# Shaping a nanobody against a helix-turn-helix regulator

An isoleucine stands on one helix of the target, a patch of plain hydrocarbon with a lysine and a glutamate nearby. It belongs to a helix-turn-helix transcriptional regulator from Eubacteriales, and the sequence shown may be just one domain of that protein. The binder is a nanobody of 122 residues.

Target: MQINKLKARMIEQGYTQRRLADSMGITVQTLNSKINGRSVFSLNEAISISKILDIKNPEEIFFTSTSQKCNDMS

Starting nanobody: QVQLVESGGGSVQPGGSLRLSCVVSGYTSSIDALGWFRQVPGKGLEWVSGIVWDDSSAYYADSVKGRFTISQDNAKNTVYLQMNSLKPEDTAMYYCAALGKGYDDYDDEMYWGKGTQVTVSS

Modelled complex:
């Protein structure tokens, strides 16, 4: 996951972590864990964030990795 | 808290250059990202450029790519916007904004400067 691209999109769209969590319908604690890499965004969460932040190519943020995880994006 | 002070605005002819500065003070270690926004009277706020604080990754709106450069000087807690090849449509109030946290990782805010005017006219 390209977390710095997500942070850049958040400031571009004027979203705090708290506002984004509210829009997603999750706790800010849950979102904080995912943003800081302590847990992983699900596919549904990646879709939800992409709709909220108007991300055209979510695969560039959520599905890019130097270690490449194949076939477990459910 | 985080405080932002912009400077470097002014009047310039088309094709000219200006460098904006945003000096950041307060809890600077809590900043995730900083950006430049602009507003023409009667229009909404437009994002111009952003920089991620910890790795200095730079991002630009399509309308300014190749003409504007955002950079960071961590020693001075300052973010710069170098604006080259200025056009009349770049005339706006330019605001520096930061996404940062208070004492709690979950209590984040968007911090804004007061703005600096850029006017491009012949």
């Amino acid at each position: 996951m390209q977390i710095n691209k997500l942070k850049a999109r958040m400031i571009e769209q004027g979203y705090t972590q708290r506002r984004l969590a509210d829009s997603m319908g999750i706790t800010v604690q849950t979102l904080n864990s995912k943003i800081n890499g302590r847990s992983v965004f699900s596919l549904n969460e990646a879709i939800s964030i992409s709709k909220i932040l108007d991300i055209k190519n979510p695969e560039e943020i959520f599905f890019t990795s130097t270690s490449q995880k194949c076939n477990d994006m459910s | 808290q985080v405080q932002l002070v912009e400077s470097g605005g002014g009047s310039v002819q088309p094709g000219g250059s200006l460098r904006l500065s945003c000096v950041v003070s307060g809890y600077t270690s809590s900043i995730d990202a900083l950006g430049w926004f602009r507003q023409v009277p009667g229009k909404g706020l437009e994002w111009v450029s952003g920089i991620v604080w910890d790795d200095s990754s730079a991002y630009y709106a399509d309308s300014v790519k190749g003409r504007f450069t955002i950079s960071q000087d961590n020693a001075k807690n300052t973010v710069y916007l170098q604006m080259n090849s200025l056009k009349p449509e770049d005339t706006a109030m330019y605001y520096c904004a930061a996404l940062g946290k208070g004492y709690d990782d979950y209590d984040d805010e968007m911090y804004w400067g007061k703005g600096t005017q850029v006017t491009v006219s012949s």

Numbering is sequential along each chain and follows no antibody scheme. All structures and shifts in binding described here are computed predictions, not experimental observations.

That isoleucine is the target's I11, and the starting nanobody surrounds it with A33, F37, L99 and M110. The nanobody's CDR2 lies over the target's N4, K5 and A8, while its CDR3 reaches Q17 and R18. In each round, a script alters the incumbent, the best design so far.

## Round 1: Y59M

Y59M is a poorer predicted binder. In CDR2, Y59 rests against the target's K5 and A8, but with methionine there the nanobody cannot be placed reliably. A flat ring may cover this stretch of helix better than a flexible chain can.

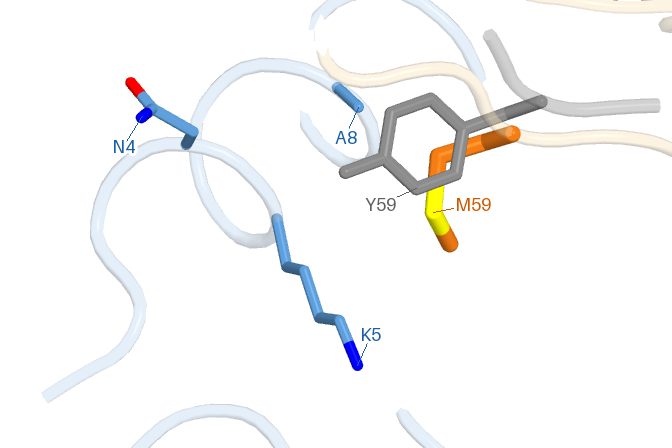
Y59M near the target's N4, K5 and A8, with the old side chain gray, the new one orange and target residues blue. Dashes in these pictures mark polar contacts in a single prediction; the text goes by what most predictions agree on, which may be fewer bonds.

## Round 2: D55S

D55S leaves predicted binding about level, so the incumbent stays. Serine at this CDR2 position hydrogen-bonds to the target's N4 just as aspartate does, suggesting that the bond needs no charge. Elsewhere, the binder's D32 loses its packing against the target's K7.

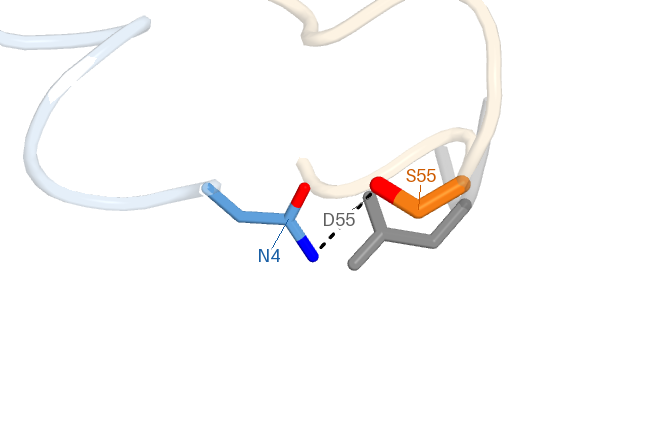
D55S beside the target's N4.

## Round 3: A97F

A97F is computed to be strongly unfavorable. At the base of CDR3, A97 only grazes the target's I11, and the variant has no dependable bound arrangement. There is probably too little room for a ring here.

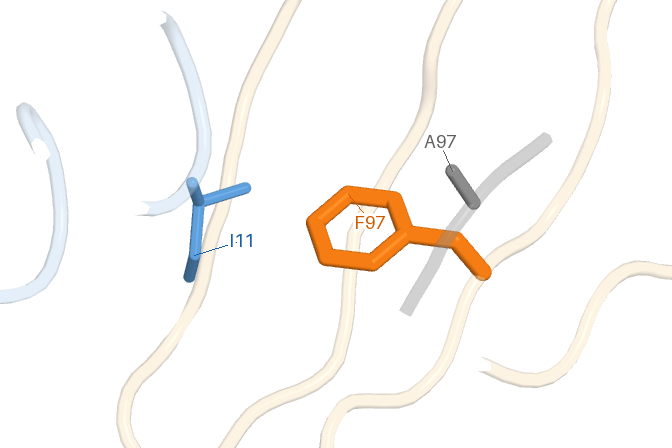
A97F and the target's I11.

## Round 4: D32Y

D32Y is computed to be roughly neutral and is not kept. In CDR1, tyrosine still lies against the target's K7 but cannot form the aspartate's salt bridge. A new bridge between the binder's D107 and the target's R18 may offset the loss.

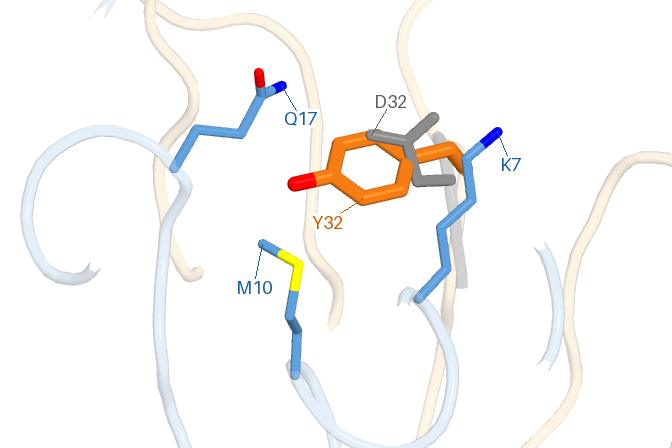
D32Y with the target's K7, M10 and Q17.

## Round 5: D54N

With D54N, predicted binding is about the same, and the incumbent stands. The CDR2 aspartate only brushes the target's K7, whereas asparagine hydrogen-bonds to N4. Meanwhile the binder's L99 loses its packing with I11, so gain and loss may cancel.

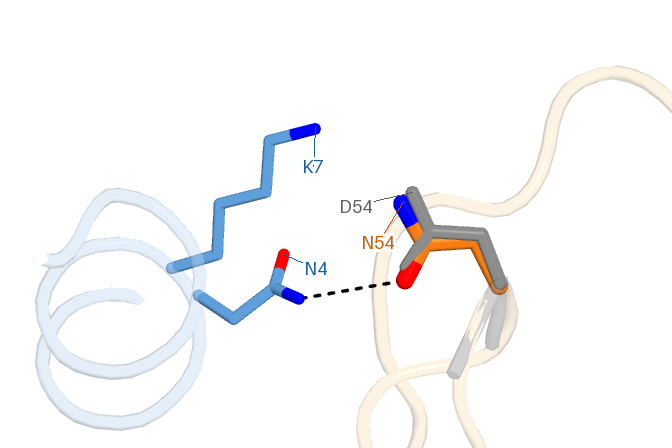
D54N near the target's N4 and K7.

## Round 6: G35M

G35M gives a poorer predicted binder. G35, in CDR1, makes marginal contact with the target's I11, and methionine leaves the binding mode uncertain. Having no side chain, glycine may provide space that the target's helix needs.

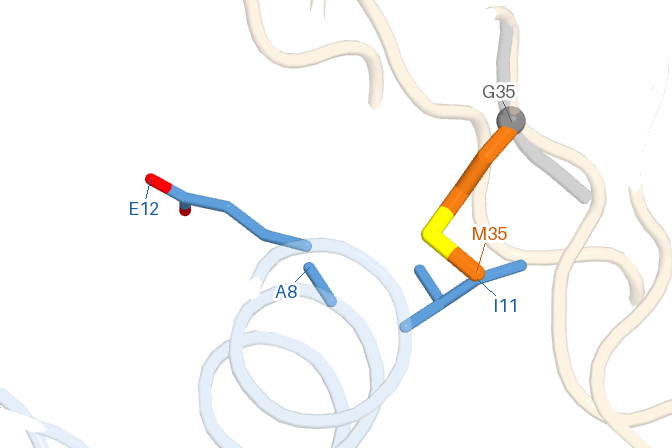
G35M, laid onto the earlier design's pose, with the target's A8, I11 and E12.

## Round 7: D32Y + V52Y + D108E

This combination is a much poorer predicted binder, with no reliable complex to inspect. In the incumbent, D32 pairs with the target's K7, V52 in CDR2 covers N4 and A8, and D108 in CDR3 hydrogen-bonds to the backbone of Q17 and R18. D32Y is neutral alone, which casts suspicion on the bulkier Y52 or the longer E108, but their effects cannot be separated.

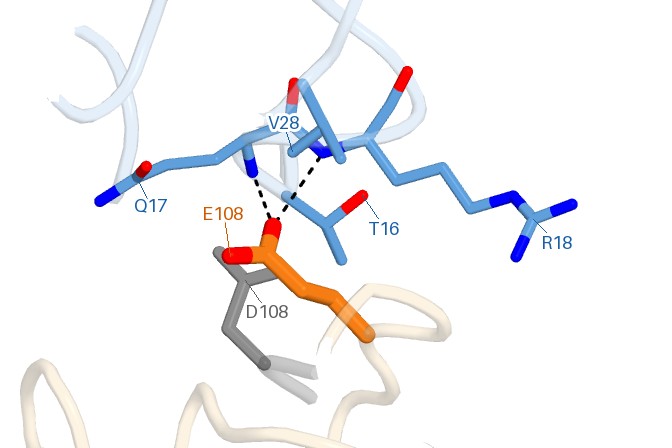
D108E with the target's T16, Q17, R18 and V28.

## Round 8: K101F

K101F is computed to be favorable and becomes the incumbent. The CDR3 lysine only skims the target's Q17 and N32. Phenylalanine settles among K7, M10, Q17 and I35, and its backbone hydrogen-bonds to N36. A plausible reason for the gain is that the ring buries nonpolar surface, where lysine would bring a positive charge close to K7.

Other contacts adjust too. The binder's D54 bonds to the target's N4, the G102 backbone bonds to N32, and Y103 meets R38, while L99 leaves M10.

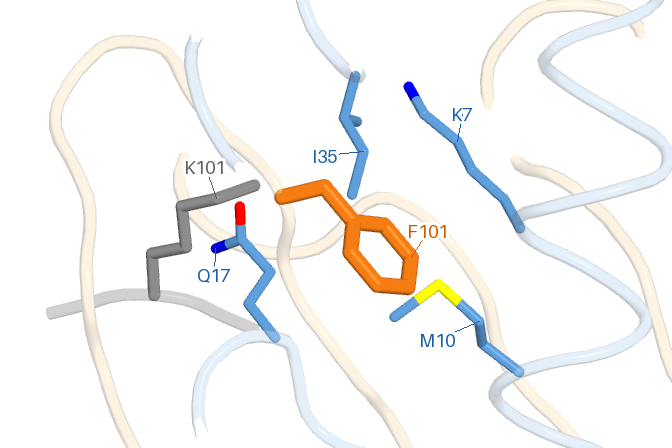
K101F among the target's K7, M10, Q17 and I35, with the old binder laid onto the new pose.

## Round 9: D54S

D54S yields a better predicted binder and is carried forward with K101F. Serine gives up the aspartate's hydrogen bond to the target's N4 and is left just within reach of it, so local contacts do not explain the gain.

The smaller residue may let the nanobody seat differently. Its F37 gains packing with the target's I11, L99 regains M10, and the F101 backbone bonds to N32. In exchange, Y103 leaves R38, and D104 and D105 lose backbone bonds to N32 and Q17, respectively.

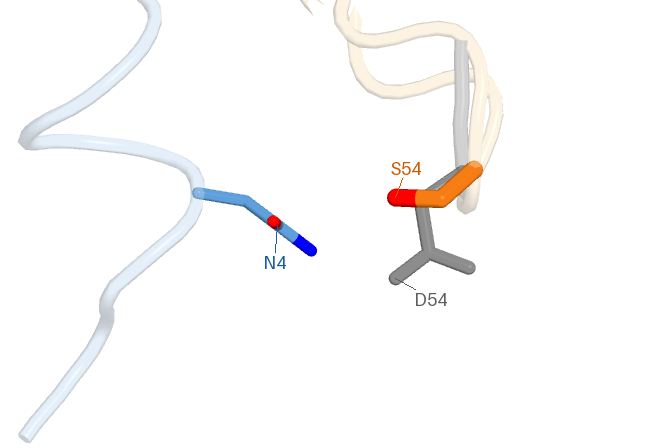
D54S beside the target's N4.

## Round 10: S54T

S54T is computed to be unfavorable. Like serine, threonine has only glancing contact with the target's N4, yet the binder loses the packing of F37 against I11 and the backbone bond from G102 to Q17. The added methyl branch may disturb how CDR2 sits, with effects farther away.

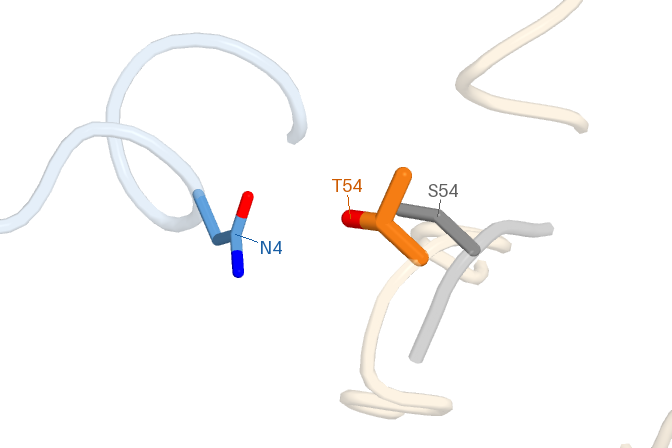
S54T beside the target's N4.

## Round 11: A33I + S54F + A98G

Together, these changes make a poorer predicted binder. In CDR1, I33 adds the target's A8 to alanine's contacts with K7 and I11. F54 finds no lasting partner, and G98 in CDR3 remains at the fringe of I11.

The binder's S57 gains a hydrogen bond to N4, but the D32 salt bridge goes, as does the packing of V52 with A8 and D55 with N4. Added bulk may displace these neighbors, though no single change can be blamed.

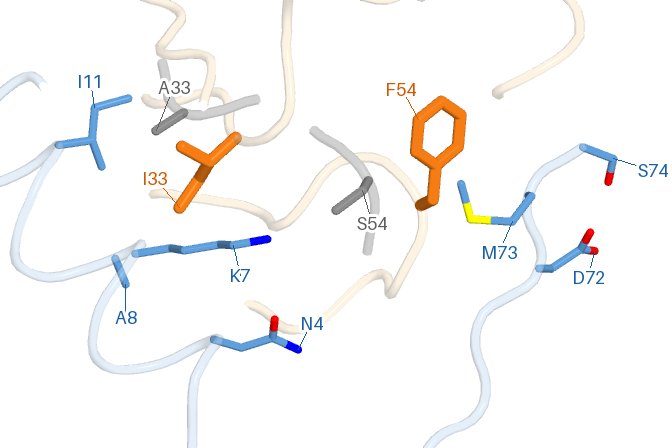
A33I and S54F with the target's N4, K7, A8, I11, D72, M73 and S74.

## Round 12: A98R

The computed effect of A98R is unfavorable. Arginine engages the target's I11 no more than alanine does, and the binder's D32 loses its salt bridge to K7. The large, charged side chain may unsettle the neighboring loops.

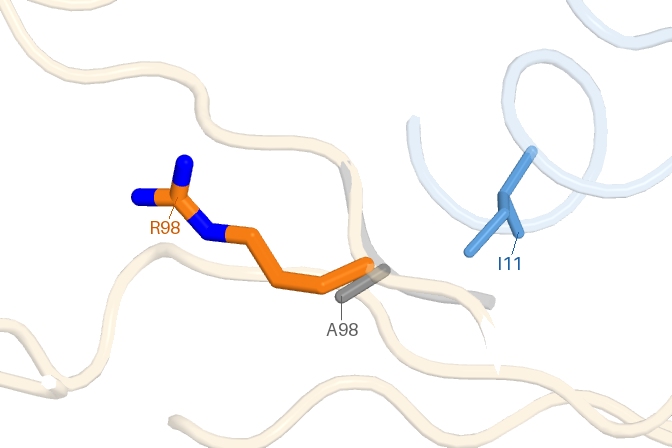
A98R and the target's I11.

## Round 13: L34S + S54K + F101Y

A far poorer predicted binder results, and the nanobody shifts on the target. Position 34 in CDR1 stays peripheral to the target's I11, and K54 has no persistent contact. Y101 loses phenylalanine's contacts with K7, M10 and I35 and only grazes Q17.

The binder's Y106 now meets V28, Q29 and N32, but F37 and L99 slip off I11 and G102 loses its bond to Q17. Tyrosine's hydroxyl may suit the nonpolar pocket badly, although the accompanying changes could also drive the shift.

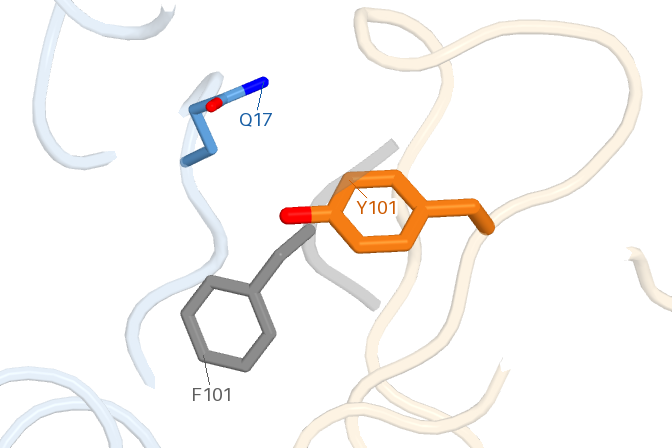
F101Y near the target's Q17, with the old binder laid onto the new pose.

## Round 14: G35D

G35D is computed to be highly unfavorable, and no trustworthy complex emerges. Aspartate would put a negative charge near the target's hydrophobic I11 and acidic E12. Since methionine also fares badly here, crowding is a likely shared cause, perhaps compounded by charge.

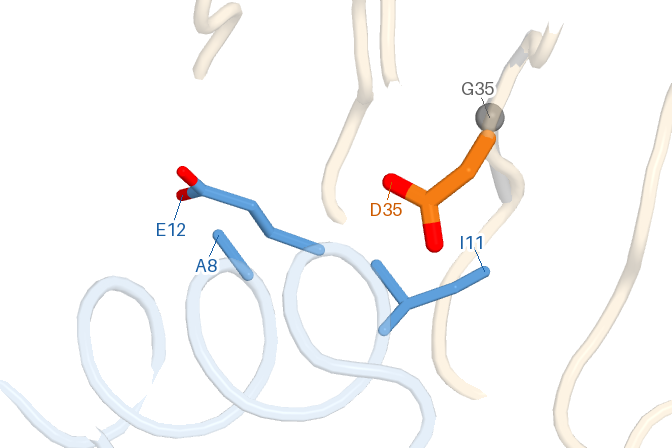
G35D, laid onto the earlier design's pose, with the target's A8, I11 and E12.

## Round 15: L99I + Y106Q + D108Q

This set of CDR3 changes gives a better predicted binder, which becomes the incumbent. I99 keeps leucine's contacts with the target's M10 and I11 while releasing Y15 and T16. Y106, by now only brushing R18, becomes a glutamine with no consistent partner.

D108 is likewise marginal, near the target's T16 and Q17, whereas Q108 hydrogen-bonds to Q17 and lies against R18. The longer reach of a neutral amide may help, but the credit belongs to the set as a whole.

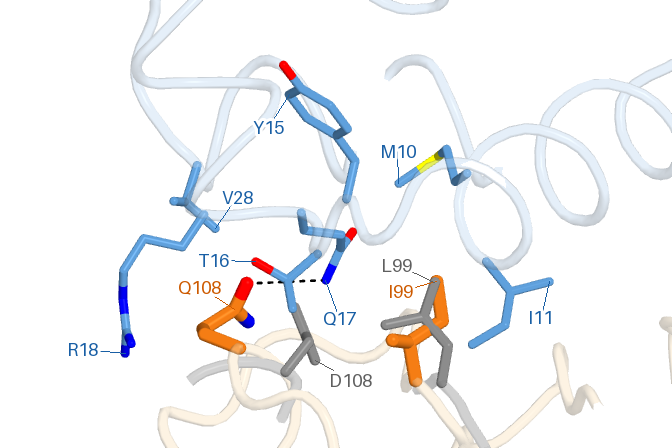
L99I and D108Q with the target's M10, I11, Y15, T16, Q17, R18 and V28.

## Round 16: S54D + Y59R + A98N

These changes are computed to be very unfavorable. Position 54 makes no sustained contact before or after, and position 98 stays at the edge of the target's I11. R59 keeps tyrosine's contact with A8 but loses K5, possibly through repulsion between like charges.

The binder's G100 gains a backbone bond to Q17, while A33 leaves K7, F37 leaves I11, and D55 loses its bond to N4. Any of the changes could contribute.

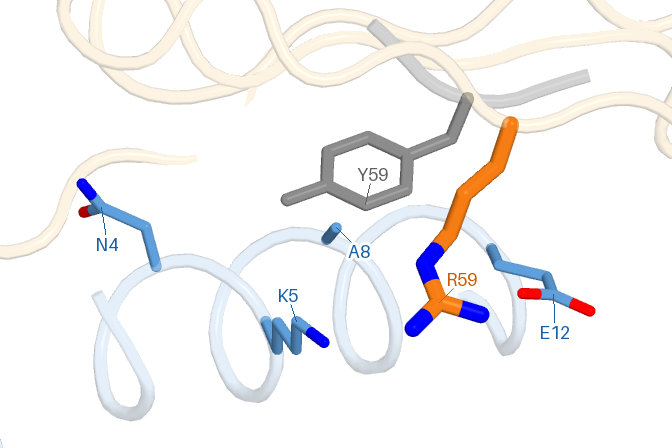
Y59R with the target's N4, K5, A8 and E12.

## Round 17: L34E + D55L + G102S

This variant is a much poorer predicted binder and cannot be positioned with confidence. L34 hardly meets the target and probably faces the nanobody's core, where glutamate would be costly. Leucine cannot reproduce the side-chain hydrogen bond of D55 to the target's N4. Serine may restrict the CDR3 backbone at G102, which bonds to Q17 and N32. Which of these matters most is unresolved.

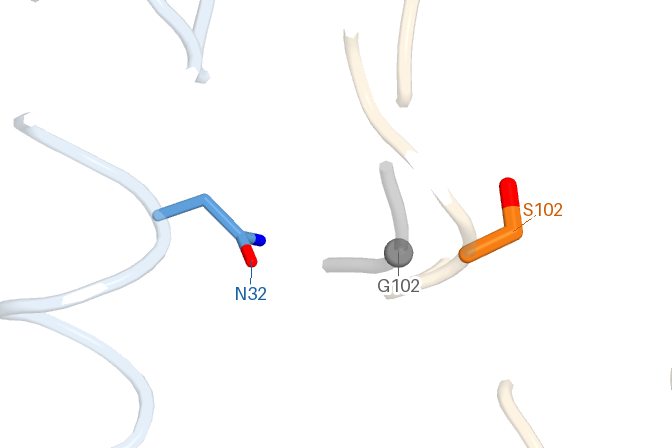
G102S beside the target's N32.

## Round 18: F101E

F101E is computed to be strongly unfavorable. Glutamate abandons the ring's contacts with the target's K7, M10 and I35 and only skims Q17 and N32. The binder's D32 gains a hydrogen bond to Q17, but G102 and Q108 lose theirs, and A33 leaves K7. Lysine and glutamate both trail phenylalanine, suggesting that this pocket prefers nonpolar bulk to either charge.

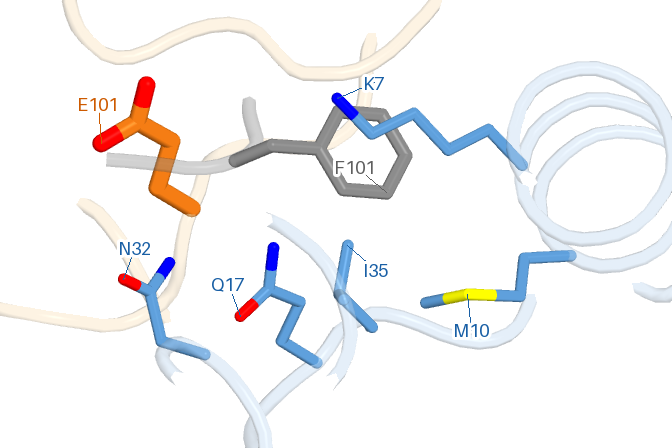
F101E with the target's K7, M10, Q17, N32 and I35.

## D54S + L99I + K101F + Y106Q + D108Q

The incumbent from round 15 is the best design overall. It is a far better predicted binder than the starting nanobody, and its modelled interface is moderately confident.

Final nanobody: QVQLVESGGGSVQPGGSLRLSCVVSGYTSSIDALGWFRQVPGKGLEWVSGIVWSDSSAYYADSVKGRFTISQDNAKNTVYLQMNSLKPEDTAMYYCAAIGFGYDDQDQEMYWGKGTQVTVSS

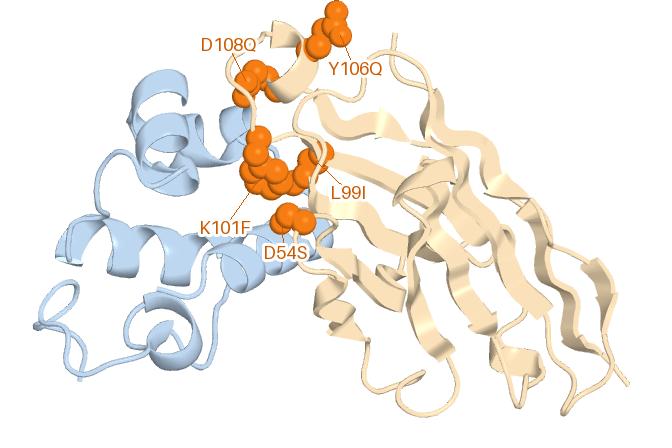
The whole final complex, with the target pale blue, the binder pale orange and side chains that differ from the start as orange spheres.

## What the target wants

The predictions favor a nonpolar collar around the target's I11, supplied by the binder's A33, F37, I99 and M110, with W47 against the adjacent E12. They also favor phenylalanine at 101, set among the target's K7, M10, Q17 and I35. Along the same helix as I11, the binder's V52 and Y59 cover A8, with the tyrosine ring extending to K5.

Polar contacts complete the modelled interface. The binder's D32 pairs with the target's K7, though tyrosine is tolerated in its place, and aspartate or serine at 55 bonds to N4. In CDR3, the G102 backbone bonds to Q17 and N32, Y103 to Q29, and Q108 to Q17.

Small residues are favored at several binder positions that make little direct contact: glycine at 35, alanine at 97 and 98, and serine at 54. The predictions argue against enlarging these, putting a charge at 101, or trading the ring at 59 for a flexible chain.